Changes to a minibinder against a putative Fis-like DNA-binding protein

The binder covered a mostly helical surface of its target, a putative Fis-like DNA-binding protein from Gammaproteobacteria, where hydrophobic side chains lay among polar and charged ones. All structures and outcomes here came from computation, not from measurement.

Target sequence: MSIHNPDPPVDLLPATPLRDHVYETLRIYFHNLGGQAPSNLYDLVQREVEPPLLEIVMQFTRGNQTKAAAILGLNRGTLRKKLRQYGLS

Starting binder, 80 residues: SAEDERLRREFNRAMRRFYREAKKAESADEVTRAFDRFHERFQRIMDRANPEVKDELKILKLAPALLKRLLVKAYEKRNA

Folding the sequences together gives this model.
């Protein structure tokens, strides 16, 4: 019986995409805030997400900023500024 | 592979545990300790993961890392 259980339970597979995890994170954040006003939320979210995005694309392009900017849909000047901001240049 | 799926399941359990602890947390210290426990579990999973699973989980780990940062900042502002 247990050997022949081909259908994995939902808990055995990662079915929850990043966007759902981010949503749950923000639900908990606002729940725990109570009446406290949030601030800089957009910037805080960006600073967690942009560095790994930039890193993997720069690795894929072997450091080629022109190609990386094209892949990211950013102009090269914007990409260069972000790389400096996060210490990735 | 079966090992890859087991590691993903371990990761999902670690994330759910962190979310429960963070939701109950009432201070920056409580959130930080909860995140440190999650991070320790995460590192053990990463030590065993192949490169594909590592890349996937590094991305998914962004959510609990974001929650920790947001709550710590909120609680420190509250008590400042």
């Amino acid at each position: 019986m247990s050997i022949h259980n081909p259908d994995p339970p939902v808990d055995l597979l990662p079915a929850t995409p990043l966007r759902d995890h981010v949503y749950e994170t923000l639900r908990i954040y606002f729940h725990n805030l109570g009446g406290q006003a949030p601030s800089n939320l957009y910037d805080l979210v960006q600073r967690e997400v942009e560095p790994p995005l930039l890193e993997i694309v720069m690795q894929f392009t072997r450091g080629n900023q022109t190609k990386a900017a094209a892949i990211l849909g950013l102009n090269r000047g914007t990409l260069r500024k972000k790389l400096r901001q996060y210490g990735l240049s | 592979s079966a090992e890859d799926e087991r590691l993903r399941r371990e990761f999902n359990r670690a994330m759910r545990r962190f979310y429960r602890e963070a939701k109950k947390a009432e201070s920056a210290d409580e959130v930080t300790r909860a995140f440190d426990r999650f991070h320790e579990r995460f590192q053990r999973i990463m030590d065993r993961a192949n490169p594909e699973v590592k890349d996937e989980l590094k991305i998914l780990k962004l959510a609990p890392a974001l929650l920790k940062r947001l709550l710590v900042k909120a609680y420190e502002k509250r008590n400042a």

At the start, binder helix 3 ran along the target, resting L62, L66, L67, L70 and L71 on a surface that included target T25, I28, Y29, V45 and P52. Binder helix 1 lay beside it, over target H21 to N32. Each candidate was made from the running best and compared with it.

Candidate 1. With D55F and L62I, both in helix 3, the binder scored above the starting design. Binder D55 had made no steady contact, whereas F55 lay against target I56 and F60. Binder L62 had rested on target P52, and I62 also reached V49, L53 and I56. Better cover of this hydrophobic patch probably helped, though the credit could not be divided. Both changes were kept in the new running best.

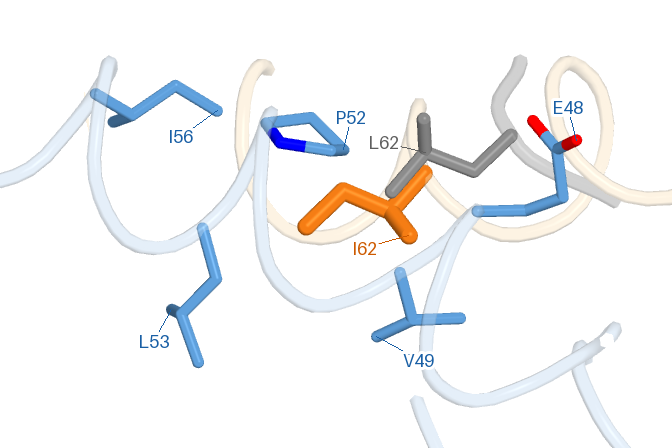
Binder change L62I beside target V49, P52, L53 and I56, with the old side chain gray, the new one orange and target residues blue. These views use one predicted model apiece and draw its polar contacts as dashes; the description keeps to bonds found in a majority of the models.

Candidate 2. N12D and A22E in helix 1, together with L70I in helix 3, ranked far lower. No reliable complex was predicted. In the running best, binder N12 had hydrogen-bonded to the backbone of target P14, the backbone of A22 had bonded to target N32, and L70 had leaned on target Y29. Crowding by the glutamate or a poor fit of the branched isoleucine could have been responsible, but neither was tested alone.

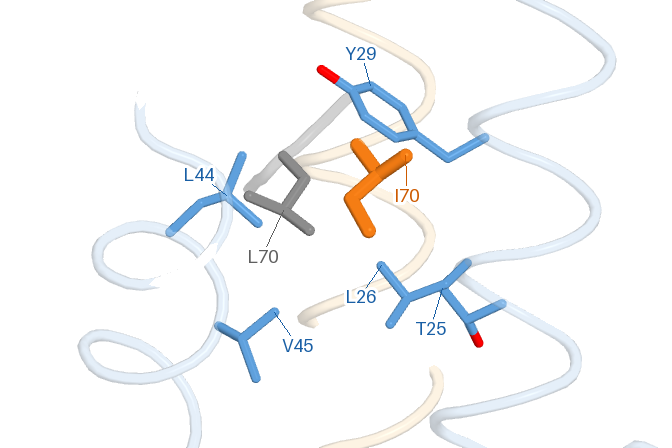
Binder change L70I near target T25, L26, Y29, L44 and V45.

Candidate 3. A25T, in a binder loop, was superior by the score. Alanine and threonine alike only grazed target N32. Elsewhere, binder R78 gained a hydrogen bond to target Q36, while L66 lost contact with target V49 and K73 lost a salt bridge to target E48. These shifts did not clearly explain the gain. The running best now carried A25T.

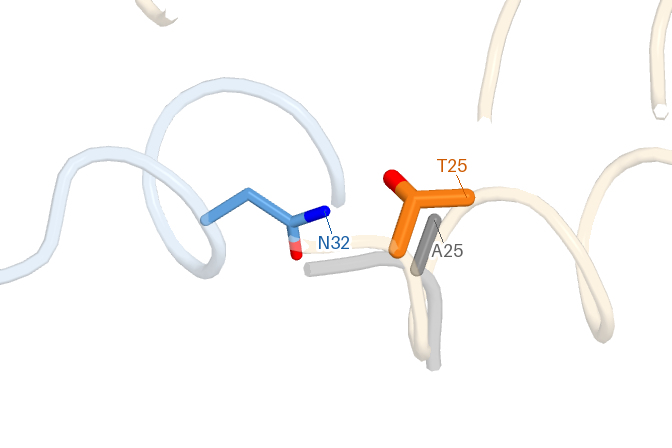
Binder change A25T beside target N32.

Candidate 4. Combining L67S, L70W and K77V in helix 3 put the candidate far below the running best in score. Its placement on the target was uncertain. Binder L67 had covered target T25, I28 and Y29, L70 had also met Y29, and K77 had only brushed Q36 and A37. Replacing one central leucine with a small polar residue and another with a bulky ring plausibly spoiled the fit around target Y29.

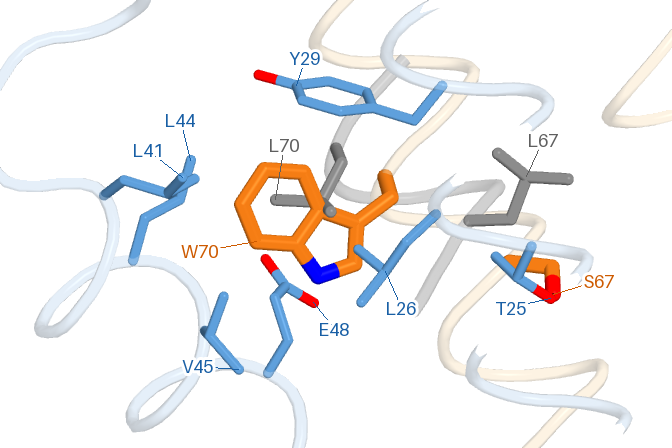
Binder changes L70W and L67S near target T25, Y29, L44 and V45.

Candidate 5. The single change F55L ranked lower. Leucine still met target F60 but lost the phenylalanine's contact with I56, and a restored salt bridge from binder K73 to target E48 did not compensate. The broader ring seemed better suited to spanning this patch, so F55 stayed.

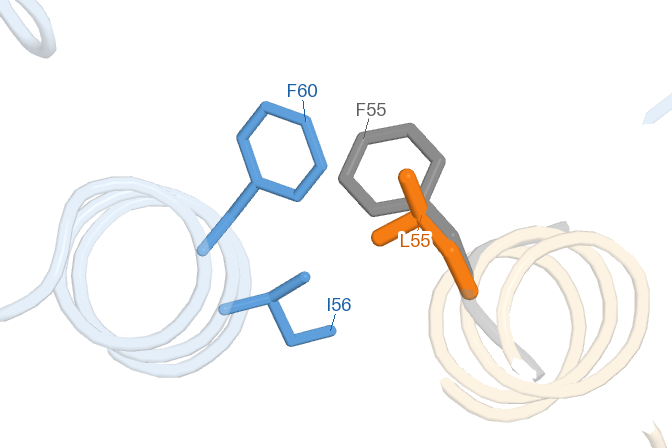
Binder change F55L beside target I56 and F60.

Candidate 6. Y19F, in helix 1, was inferior by the score. The ring still lay against target E24 and I28, but without its hydroxyl it no longer hydrogen-bonded to target T25 or the backbone of H21. Since only that group was removed, its polar contacts probably mattered.

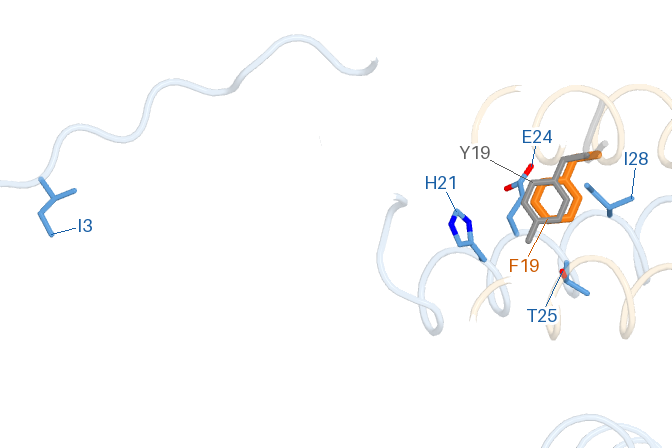
Binder change Y19F among target H21, E24, T25 and I28.

Candidate 7. Y19A, F55I and K58M together scored far below the running best. The prediction gave no trustworthy arrangement of the two chains. Alanine removed the ring and hydroxyl that had engaged target H21, E24, T25 and I28, while the helix 3 changes replaced two residues that had touched target I56. Losing both aromatic side chains was a likely cause, in line with candidates 5 and 6.

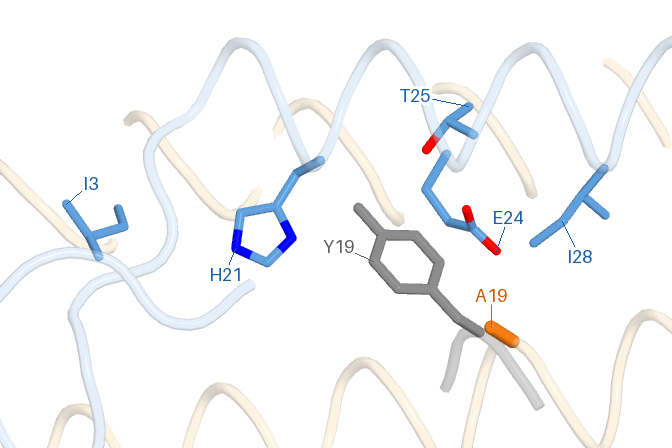
Binder change Y19A among target H21, E24, T25 and I28.

Candidate 8. A binder carrying T25S in the loop and A74M in helix 3 ranked lower. Binder S25 remained at the fringe of target N32. The backbone of binder A74 had hydrogen-bonded to target Q36, whereas M74 lacked that bond and pressed against N32 and L33. The extra bulk may have fitted poorly, but the loop change could also have contributed.

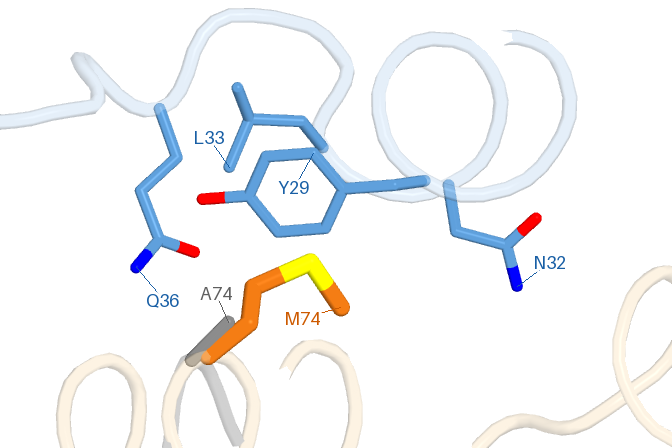
Binder change A74M near target Y29, N32, L33 and Q36.

Candidate 9. K58N, in helix 3, scored level with the running best. Asparagine touched target I56 as lysine had, suggesting that neither the length nor the charge of lysine was essential there. The change was not carried forward.

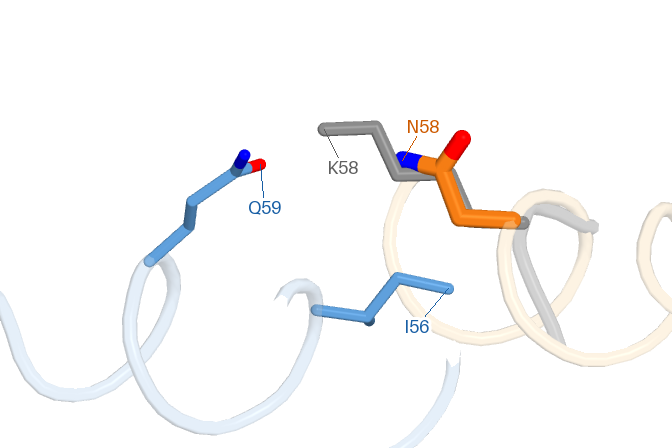
Binder change K58N beside target I56 and Q59.

Candidate 10. The pair F55D and A74L was far inferior by the score. Aspartate hardly reached target I56 and left F60 uncovered. Binder L74 met target N32, L33 and Q36 and kept the backbone bond to Q36. In helix 1, however, Y19 lost its bond to the backbone of target H21, A22 its bond to N32, and K23 its contact with H31. Putting a charge by the hydrophobic patch was probably costly, and the larger residue at 74 may have disturbed helix 1.

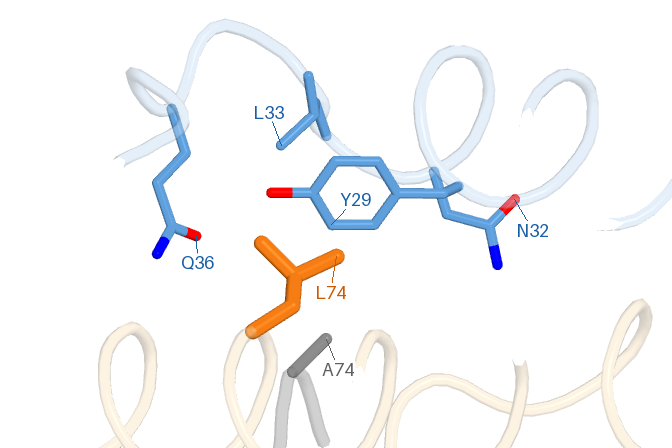
Binder change A74L near target Y29, N32, L33 and Q36.

Candidate 11. R13E left the ranking about where it was. Neither side chain at this helix 1 position made steady contact with the target, which probably explained why reversing the charge mattered so little. R13 was retained.

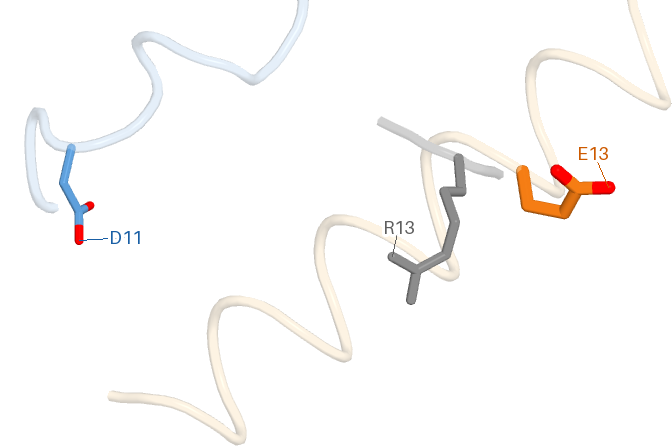
Binder change R13E with target D11.

Candidate 12. N12S, A63F and L71F, made together, ranked far lower. Binder S12 reached target L12 and L13, and F71 kept the leucine's contacts with target Y29 and N32. In helix 3, A63 had sat against target H21 and V22 with its backbone bonded to T25; F63 added contact with L18 but lost that bond. Helix 1 gave up the same contacts as in candidate 10. A ring in so close a space may have pushed the chains out of register, although A63F was not isolated.

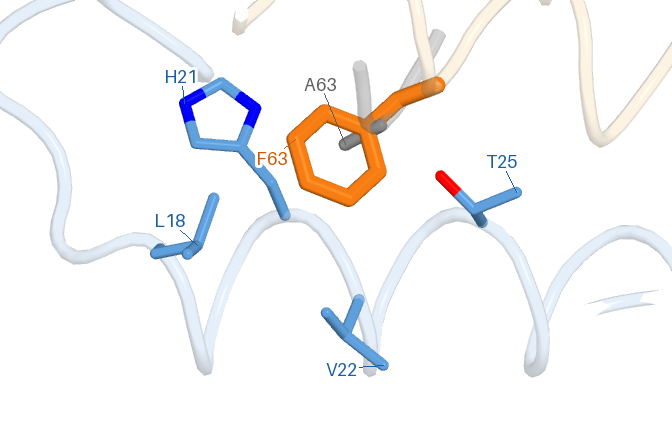
Binder change A63F among target L18, H21, V22 and T25.

Candidate 13. With Y75N in helix 3, the binder scored below the running best. Tyrosine had hydrogen-bonded to target N32, which the shorter asparagine scarcely reached. Binder R78 gained a bond to N32, but the backbones of A22 and K23 lost theirs, and K23 left target H31. The tyrosine appeared to help hold both binder helices around N32.

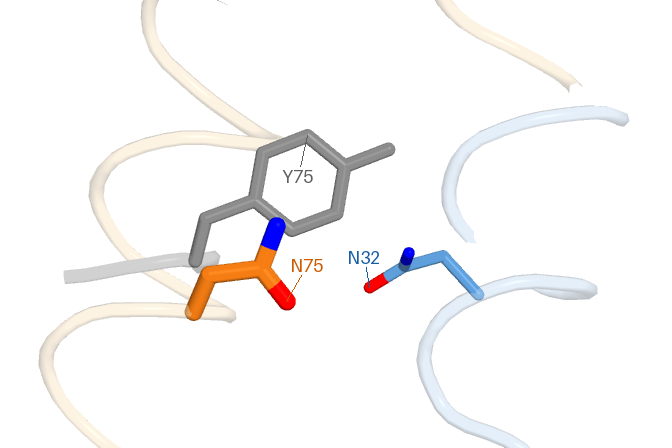
Binder change Y75N beside target N32.

Candidate 14. N12E and K23E in helix 1, with P64A in helix 3, ranked higher. Binder E23 gave up the lysine's contact with target H31 but formed a salt bridge with R27, while still engaging I28 and N32. Positions 12 and 64 made only glancing contact before and after. Binder Y19 exchanged its hydrogen bond to target T25 for a new one to H21, F55 extended to target V57, and R78 lost its bond to Q36. The charge pairing may have helped, as may removing a proline from a helix. All three changes entered the running best.

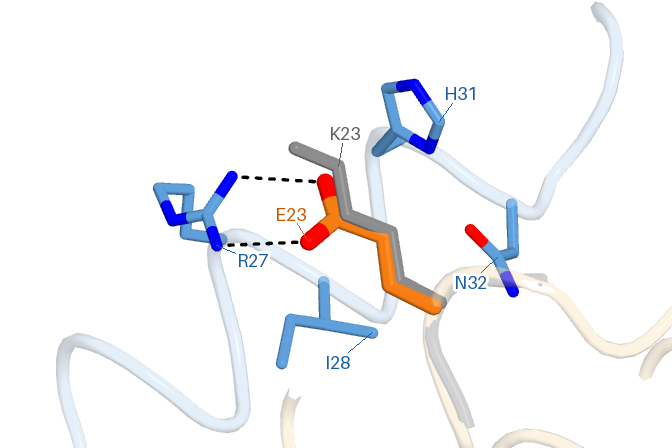
Binder change K23E near target R27, I28, H31 and N32.

Candidate 15. E56Y with R78L, both in helix 3, proved inferior by the score. Position 56 went from no steady contact to skimming target P14 and T16. Binder R78 had hydrogen-bonded to the backbone of target N32 and L33, which a leucine side chain could not do, and A74 also lost its bond to target Q36. Loosening this end of the helix was the likelier explanation.

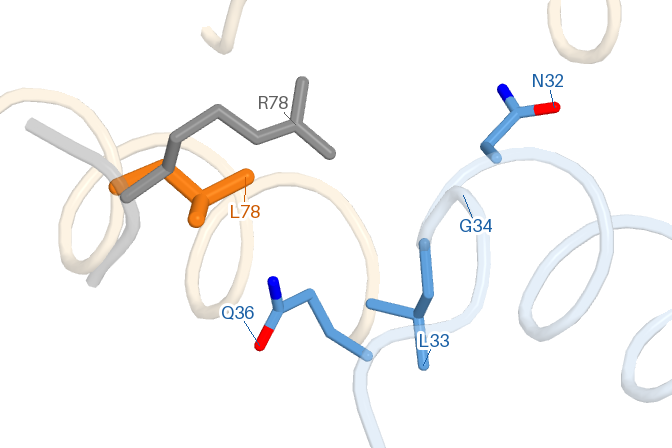
Binder change R78L near target N32, L33, G34 and Q36.

Candidate 16. R69F, in helix 3, scored about the same as the running best. Arginine had formed a salt bridge with target E48, whereas phenylalanine lay against E48 and L44. Added nonpolar contact may have offset the lost charge pair. The change was not adopted.

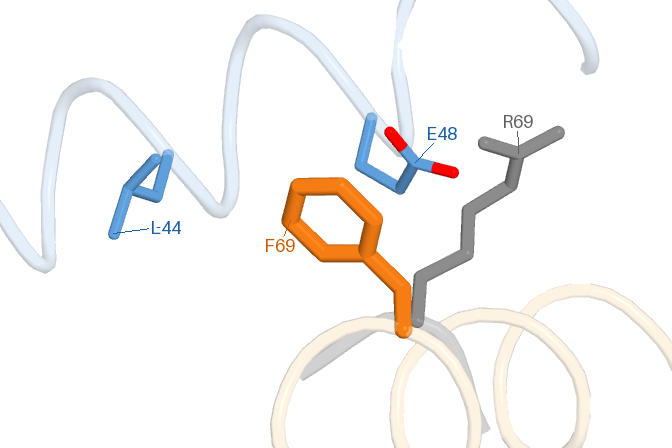
Binder change R69F beside target L44 and E48.

Candidate 14 was the best overall. It carried N12E, K23E, A25T, D55F, L62I and P64A, ranked far higher than the start, and had a confidently predicted interface.

Final binder: SAEDERLRREFERAMRRFYREAEKTESADEVTRAFDRFHERFQRIMDRANPEVKFELKILKIAAALLKRLLVKAYEKRNA

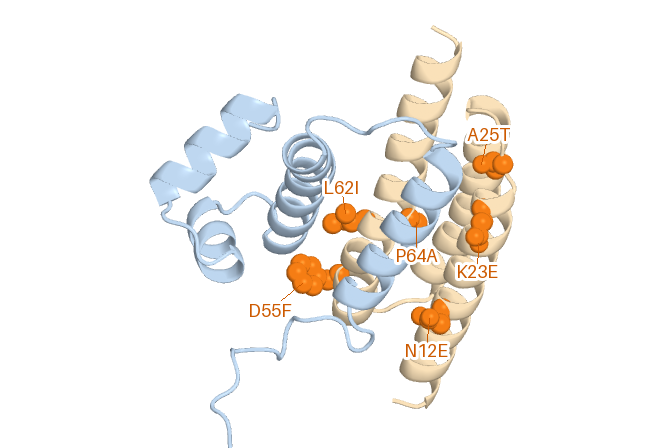
The final complex, with the target pale blue, the binder pale orange and the side chains that differ from the start as orange spheres.

For this target, the predictions favored a hydrophobic face on binder helix 3: phenylalanine at 55 over target I56, V57 and F60, isoleucine at 62 by V49 to I56, and leucines at 66, 67, 70 and 71 around T25, Y29 and V45. They also favored polar side chains able to reach their partners, with binder Y19 at target H21, Y75 at N32 and R78 at the backbone of N32 and L33. Glutamate at 23, facing target R27, and alanine at 64 were supported only as part of a group, and threonine at 25 helped for unclear reasons. Binder positions 13, 58 and 69 each tolerated the one replacement tested alone. The predictions argued against giving up the ring at 55, the hydroxyl at 19 or the reach of Y75. Less certainly, since these changes came in combination, they argued against replacing the central leucines or R78, or enlarging the close-set alanines at 22, 63 and 74.